Scientist: The target is an archaeal ribonuclease H: MRLMDLIINTDGASRGNPGLAGIGAVISNSKGELVGKICKFLGKATNNQAEYEAIIAGLKAARKLTNSKIIVRSDSELVVRQLRGDYSVNNPILKTLHNNVKMLEKCFKEVIYEHIRRDLNELADELANKGIDDECSG

The starting nanobody, numbered sequentially along its chain, is: QVQLQESGGGLVQPGGSLRLSCAASGSTSSINIMGWYRQAPGKQRELVAAIFRSGSADYADSVKGRFTISRDNAKNTVYLQMNSLKPEDTAVYYCTALDEILIEFYWGQGTQVTVSS

Predicted structure:
């Protein structure tokens, strides 16, 4: 059996736009049980690149765990609206990242994107900043 | 690195019981989920049961009501009580642990369970 539905809280952080960047994600089941945490240094990236990379990392990890429903929660309204199809994606780098997310969606029965307030996304934010602070190489 | 050591497999008659144990050692602080998979000859490896550090458990439909997973967090040990065993439960049973940081599965060597008259 695979874990059924998963919730992924994601955050990307950048010290400058572009700047040193990191990502964080928290994967939980529908009962709120912690399944996994992601903390990773990205090198240099813009804020929006880091937000997309956090979602990509979250979905790649979830693919190893389930093929069911995924709820992705992000405090980036722009990225959520782009992934929902409400906003177009014209930046070539972001379009490539957006396409990667759309390819990963095919591994699941359904992927839903929700915008949440930053104060409801604190652990993912801490992990993203830990990615910058704890790992500056690699 | 996490090492998993299974024990408790064997030969048992239909209707019988076995209890599997698996102890995790090494860098276990990030292990939140432990569980059991099984693989019968010619079949794909399938999840049997999983348990979180909290004690929350999930079971495959084929074993619900017959198998019980439990864990001792202090010993980093997971147990599978298998009751009302059937010939179709015959398989190699693998202990597994999921590292919540690396999002990586660790596997034991497996223990044979054979249910036969």
């Amino acid at each position: 059996m695979r874990l059924m539905d998963l919730i992924i809280n994601t955050d990307g952080a950048s010290r400058g736009n572009p700047g040193l960047a990191g990502i964080g994600a928290v994967i939980s089941n529908s009962k709120g049980e912690l399944v996994g945490k992601i903390c990773k240094f990205l090198g240099k990236a813009t804020n929006n690149q880091a937000e997309y990379e956090a979602i990509i990392a979250g979905l790649k990890a979830a693919r190893k765990l389930t093929n069911s429903k995924i709820i992705v929660r992000s405090d980036s309204e722009l990225v959520v609206r782009q992934l929902r199809g409400d906003y177009s994606v014209n930046n070539p780098i972001l379009k490539t990242l957006h396409n990667n997310v759309k390819m990963l969606e095919k591994c699941f029965k359904e992927v839903i994107y929700e915008h949440i307030r930053r104060d409801l996304n604190e652990l993912a934010d801490e992990l993203a900043n830990k990615g910058i602070d704890d790992e500056c190489s690699g | 690195q996490v090492q998993l050591q299974e024990s408790g497999g064997g030969l048992v008659q239909p209707g019988g019981s076995l209890r599997l144990s698996c102890a995790a050692s090494g860098s276990t602080s990030s292990i939140n989920i432990m569980g059991w998979y099984r693989q019968a000859p010619g079949k794909q490896r399938e999840l049997v049961a999983a348990i979180f550090r909290s004690g929350s458990a999930d079971y495959a439909d084929s074993v619900k009501g017959r198998f019980t997973i439990s864990r001792d967090n202090a010993k980093n040990t997971v147990y599978l009580q298998m009751n009302s065993l059937k010939p179709e439960d015959t398989a190699v049973y693998y202990c597994t642990a999921l590292d919540e940081i690396l999002i990586e599965f660790y596997w034991g060597q497996g223990t044979q369970v054979t249910v036969s008259s």

Colleague: All structures and binding outcomes here are predictions, with no experiments behind them.

Scientist: Would the binder bind better or worse after N32D and I103F?

Colleague: Far worse, by prediction. Binder Asn32 in CDR1 hydrogen-bonds to the backbone of target Leu34. In CDR3, Ile103 rests against target Gly36, Ile38, Ala61 and Lys64. The candidate has no reliable pose. A phenyl ring may crowd that site, but the new aspartate could also be responsible.

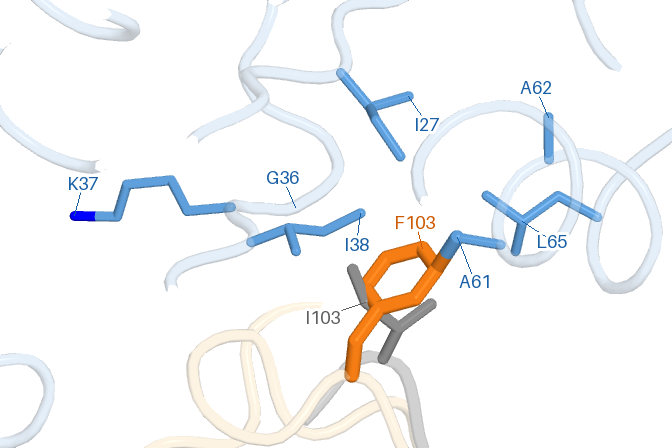
I103F, old side chain gray and new orange, with target residues including Ile38, Ala61 and Leu65 in blue. Here and below, any dashes link polar atoms that lie close in one sampled model; a bond that most other predictions lack is treated as absent in the text.

Scientist: How is binding affected by F52L with L102R?

Colleague: Very negatively, in the model. Binder Phe52 in CDR2 lies against target Glu33 and Val35, while binder Leu102 only grazes target Lys64. Losing the ring is a plausible cause, but the substitutions come together and leave no dependable pose to inspect.

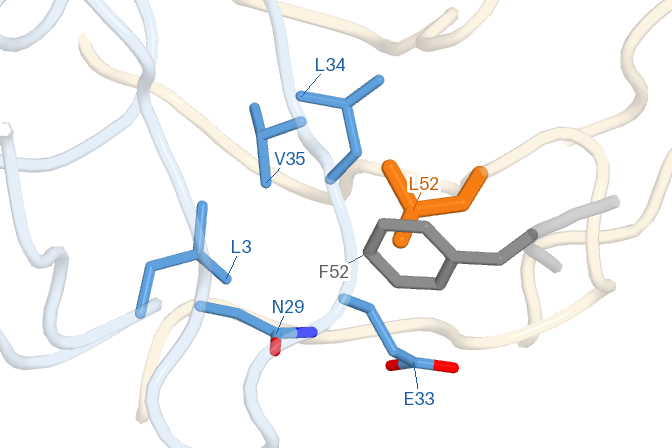
F52L beside target Glu33 and Val35.

Scientist: Is the F52K, S56D candidate stronger or weaker than the template, our best design so far?

Colleague: Much weaker, the prediction says. Binder Phe52 and Ser56 both touch target Glu33 in the template, but the candidate cannot be placed confidently. Lysine removes an aromatic surface and aspartate brings negative charge near a glutamate, so either could hurt.

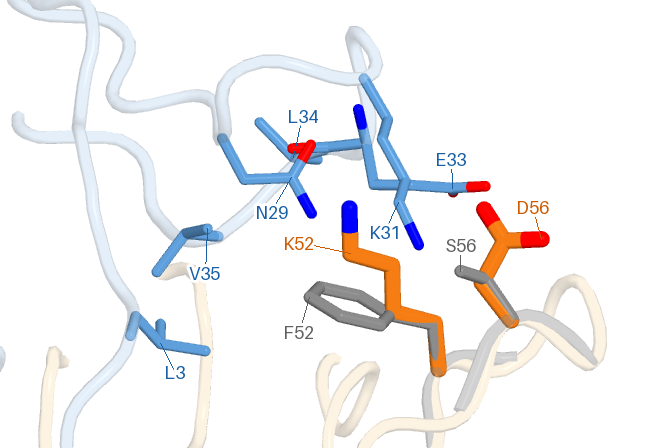
F52K and S56D laid onto the template's pose, near target Lys31, Glu33 and Val35.

Scientist: Is S56R expected to keep, gain or lose binding?

Colleague: Likely to lose it. Where serine simply touches target Glu33, arginine forms a salt bridge with it, but also presses against the positively charged target Lys31. Binder Phe52 loses contact with target Val35 as well. Those costs seem to outweigh the new ion pair.

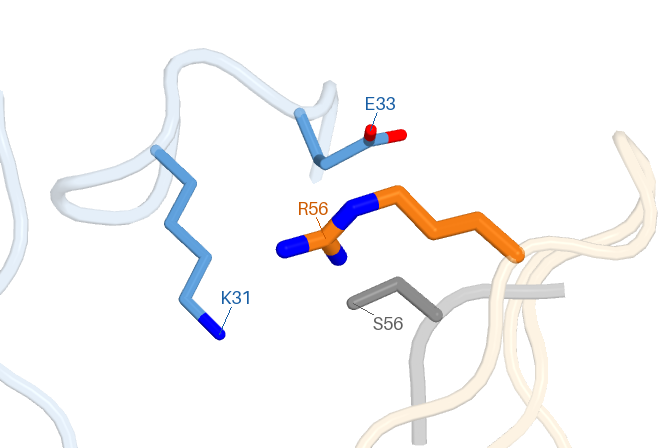
S56R with target Lys31 and Glu33.

Scientist: Does the F105A candidate lose affinity?

Colleague: Yes, predicted affinity falls sharply. Binder Phe105 in CDR3 covers Leu65 on a target helix, and with alanine no convincing pose emerges. A methyl group is probably too small to replace that hydrophobic contact.

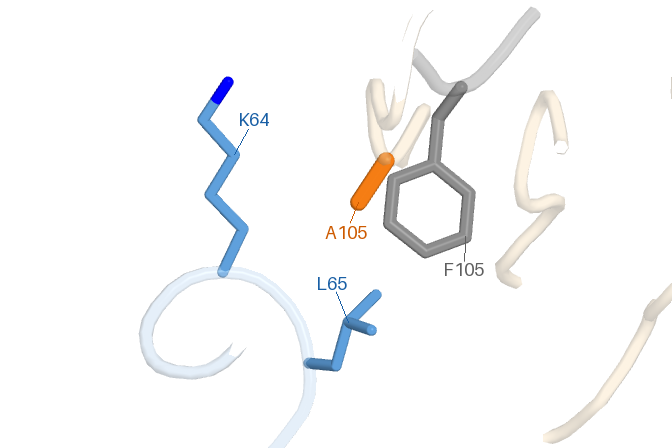
F105A near target Lys64 and Leu65.

Scientist: Is F52L alone favourable or unfavourable?

Colleague: Unfavourable, as modelled. Leucine still reaches target Glu33 and Val35, but the pose shifts. Binder Asn32, Ser56 and Asp58 gain hydrogen bonds, while binder Phe105 comes away from target Leu65. The flat ring at 52 may help seat the whole nanobody. The starting design remains the template.

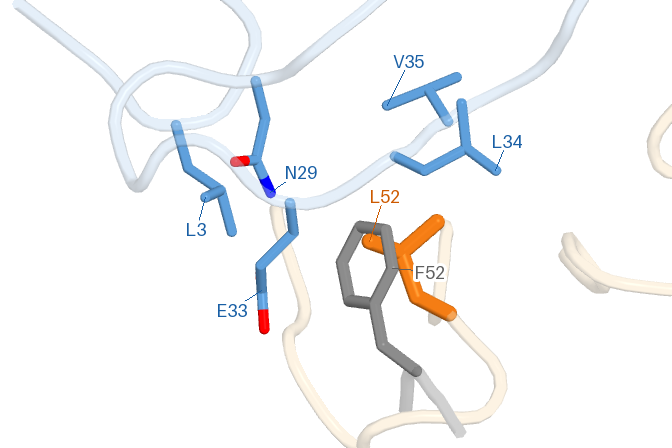
F52L among target Asn29, Glu33 and Val35.

Scientist: Would binding be better or worse after D58M and I101W?

Colleague: Better, by prediction. Both original residues hardly reach the target. Now binder Met58 meets target Met4, and binder Trp101 lies against target Lys37 and Leu127. Binder Glu100 also gains a salt bridge to target Lys37, and binder Ser56 a hydrogen bond to target Glu33. Burying more nonpolar surface probably helps, though neither substitution is isolated here. Both enter the template.

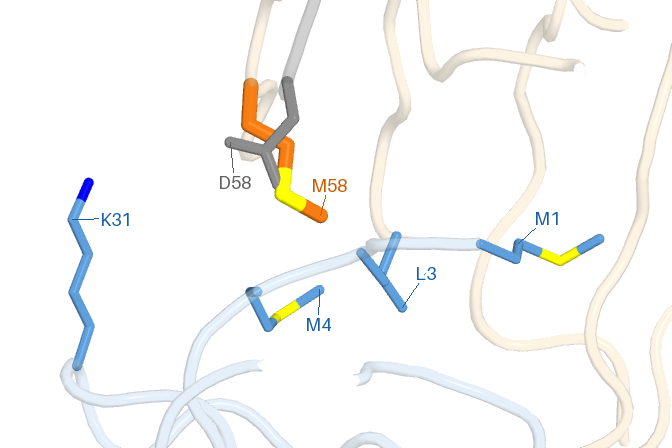
D58M near target Leu3 and Met4.

Scientist: How do F52K and I103L affect binding?

Colleague: The computed effect is strongly negative. The template's Phe52 contacts target Glu33 and Val35, and its Ile103 fits between a target strand and helix. The candidate has no trustworthy pose. Lysine at 52 is again suspect, but leucine's different branching could matter too.

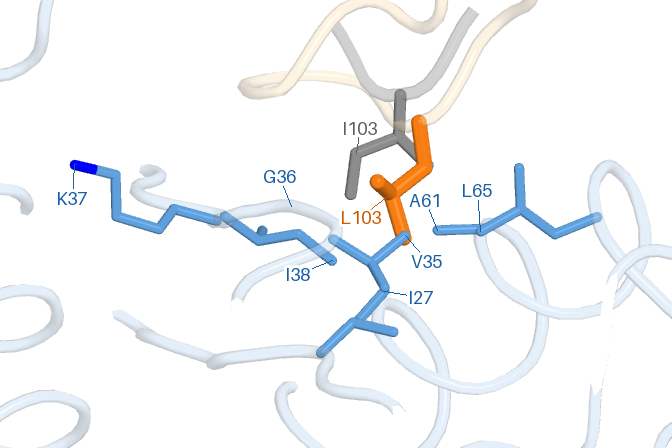
I103L laid onto the template's pose, among target Ile38, Ala61 and Leu65.

Scientist: Does L102K make a stronger binder or a weaker one?

Colleague: A stronger one, in the model, so it joins the template. Lysine, like leucine, only brushes target Lys64, and binder Leu47 loses its contact with target Leu3. The contacts don't explain this gain.

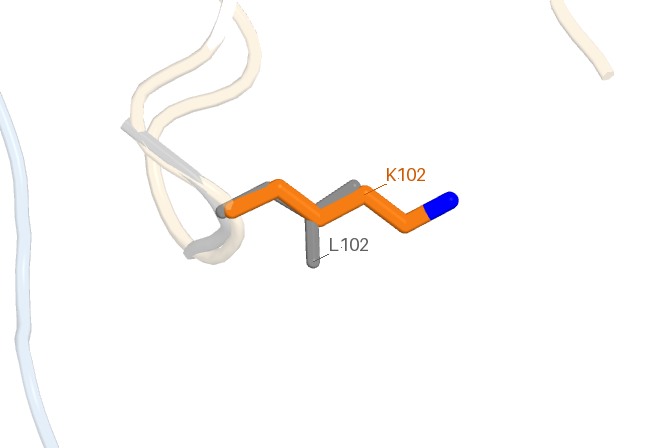
L102K, with no target residue close enough to draw.

Scientist: Should S30N keep, gain or lose binding?

Colleague: It is expected to keep it. Binder Ser30 has no steady partner, and asparagine merely skims target Gly138. Binder Leu47 regains target Leu3, while binder Glu100 loses its packing against target Lys37. The template stays unchanged.

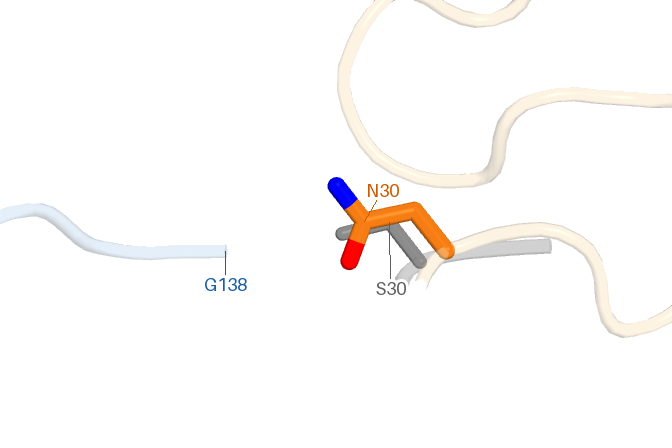
S30N near target Gly138.

Scientist: Does E100V cost affinity?

Colleague: No, predicted affinity rises. The salt bridge and packing with target Lys37 go, but the backbone-to-backbone hydrogen bond to it survives. Valine adds contacts with target Leu34 and Val35, and binder Leu47 returns to target Leu3. A branched hydrophobic side chain that favours extended backbones may suit this strand better than a charged one. The template takes Val100.

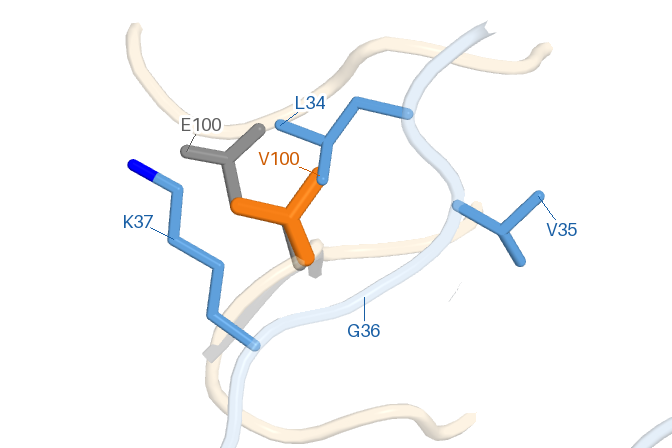
E100V alongside target Leu34, Val35 and Lys37.

Scientist: Are A57D and M58D together favourable or unfavourable?

Colleague: Neither; they look neutral in the prediction. Binder position 57 goes from no steady contact to grazing target Lys31, while binder Asp58 gives up methionine's contact with target Met4. That contact seems dispensable, hinting that Trp101 matters more in the earlier pair. Neither substitution is kept.

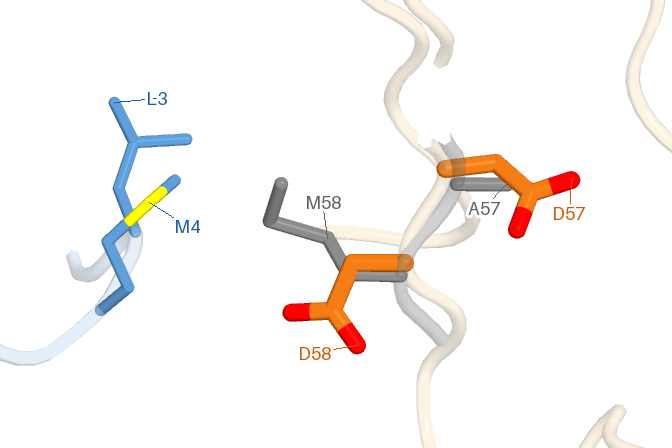
M58D and A57D with target Leu3 and Met4.

Scientist: Would the nanobody bind better or worse after F52G?

Colleague: Far worse, as computed. In this template, Phe52 touches target Met4, Asn29, Glu33 and Val35, whereas glycine scarcely reaches Glu33. Binder Ile33, Phe105 and Trp107 also lose target Val35, Leu3 and Met1, respectively. New hydrogen bonds to target Glu33 apparently cannot replace that packing.

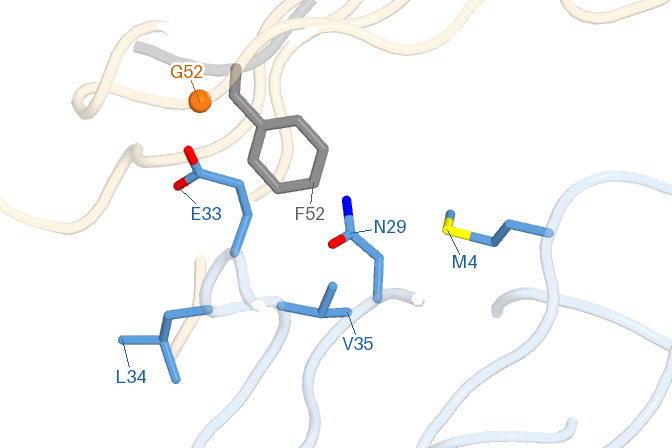
F52G amid target Met4, Asn29, Glu33 and Val35.

Scientist: What do I33R and L98E do to binding?

Colleague: They are predicted to weaken it greatly. Binder Ile33 rests on target Val35, and binder Leu98 on target Leu65. With both charged, no reliable pose remains. Burying charge against nonpolar side chains is probably costly, though the two effects can't be separated.

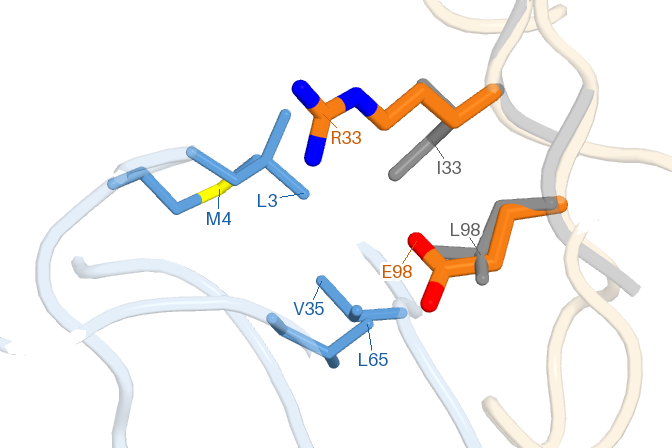
I33R and L98E laid onto the template's pose, near target Val35 and Leu65.

Scientist: Is the I103Y candidate stronger or weaker than the template?

Colleague: Much weaker, by prediction. Binder Ile103 nestles among target Ile27, Gly36, Ile38, Ala61 and Leu65, and its backbone hydrogen-bonds to target Lys64. Tyrosine retains only Ile38 and Ala61, and binder Val100, Phe105 and Trp107 each lose packing too. The pocket seems ill suited to a bulky ring with a polar tip.

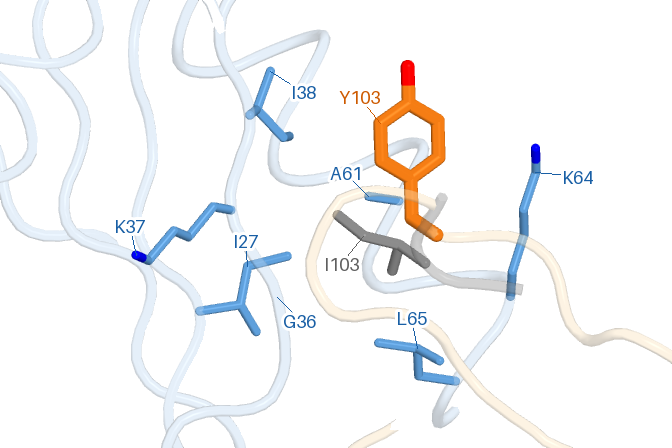
I103Y among target Ile27, Ile38, Ala61 and Leu65.

Scientist: Is A57D alone expected to keep, gain or lose binding?

Colleague: Likely to keep it. Neither alanine nor aspartate at this CDR2 position steadily contacts the target, which may be why the charge is tolerated. The template retains Ala57.

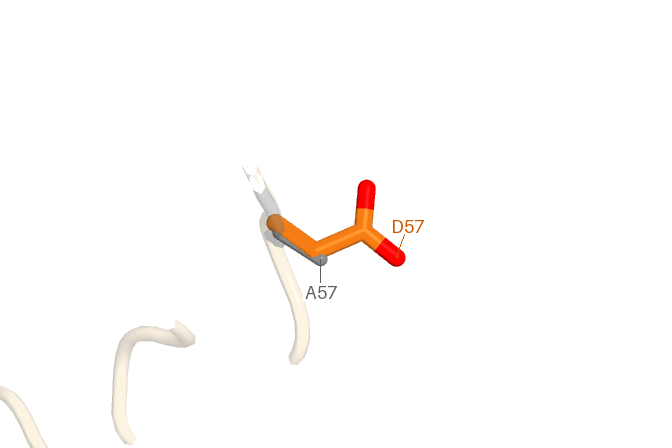
A57D, with no target residue near enough to show.

Scientist: Does S30N lose affinity on the current template?

Colleague: No, modelled affinity is preserved. This time neither serine nor asparagine has a lasting target contact, so this CDR1 position appears peripheral. Ser30 stays.

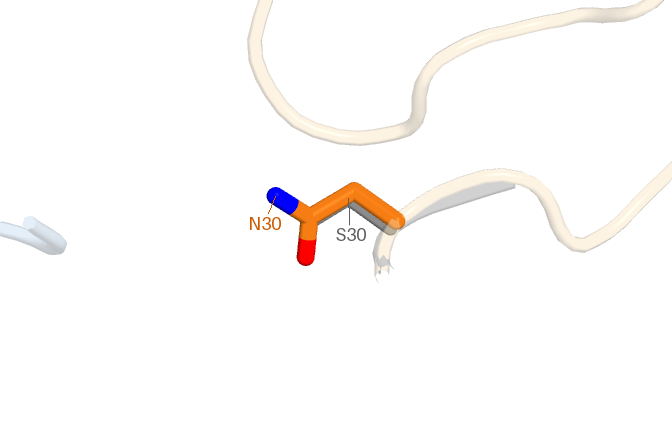
S30N, with no target residue within drawing range.

Scientist: Is combining S30N and A57D favourable or unfavourable?

Colleague: Neither; the prediction is neutral. Both binder positions lack steady target contacts before and after, consistent with their behaviour singly. The template is unchanged.

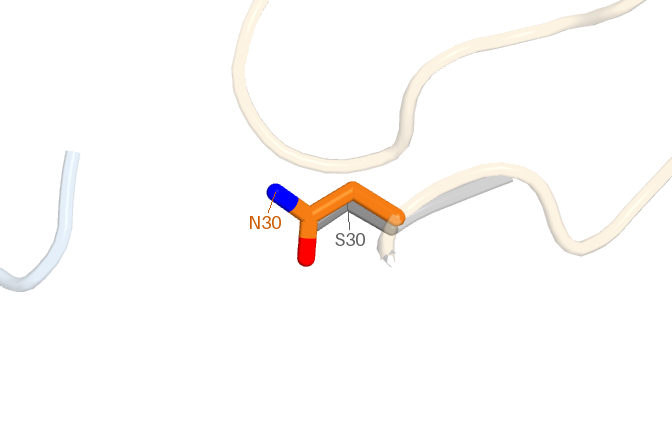
S30N in the paired candidate, with no target residue close enough to draw.

Scientist: Which design is best overall?

Colleague: The one carrying D58M, E100V, I101W and L102K, predicted to bind far better than the start: QVQLQESGGGLVQPGGSLRLSCAASGSTSSINIMGWYRQAPGKQRELVAAIFRSGSAMYADSVKGRFTISRDNAKNTVYLQMNSLKPEDTAVYYCTALDVWKIEFYWGQGTQVTVSS

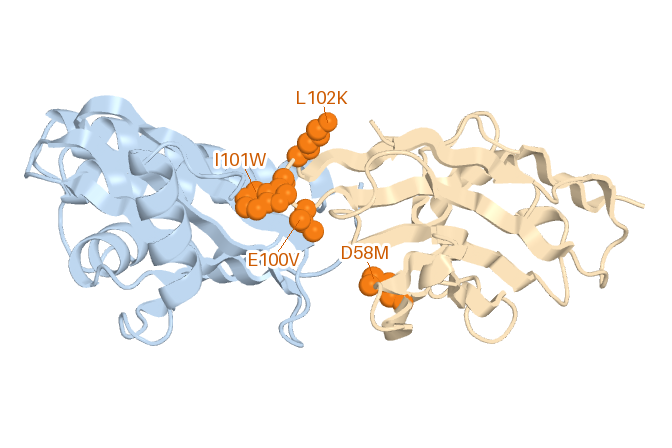
The final complex, target pale blue and binder pale orange, with side chains that differ from the start as orange spheres.

Scientist: What does this target want from a binder?

Colleague: The predictions favour closely fitted hydrophobic contacts. In CDR3, that means isoleucine at 103 for the pocket between target strand and helix, with binder Leu98 and Phe105 against target Leu65. Valine at binder position 100 meets target Leu34 and Val35 while keeping the backbone bond to target Lys37, and tryptophan at 101 reaches target Leu127. Lysine at binder position 102 is favoured for reasons the contacts don't reveal.

Elsewhere on the binder, they favour phenylalanine at 52 over leucine or glycine. The best design also keeps Ile33 against target Val35, and small polar residues at 32, 54 and 56 for hydrogen bonds to target Leu34 and Glu33. Binder positions 30, 57 and 58 tolerate the substitutions tried.

The predictions argue against shrinking the binder's rings at 52 and 105, putting an aromatic residue at 103, placing arginine at 56, or charging 33 and 98 together. On this surface, an added salt bridge or hydrogen bond does not appear to repay lost hydrophobic packing.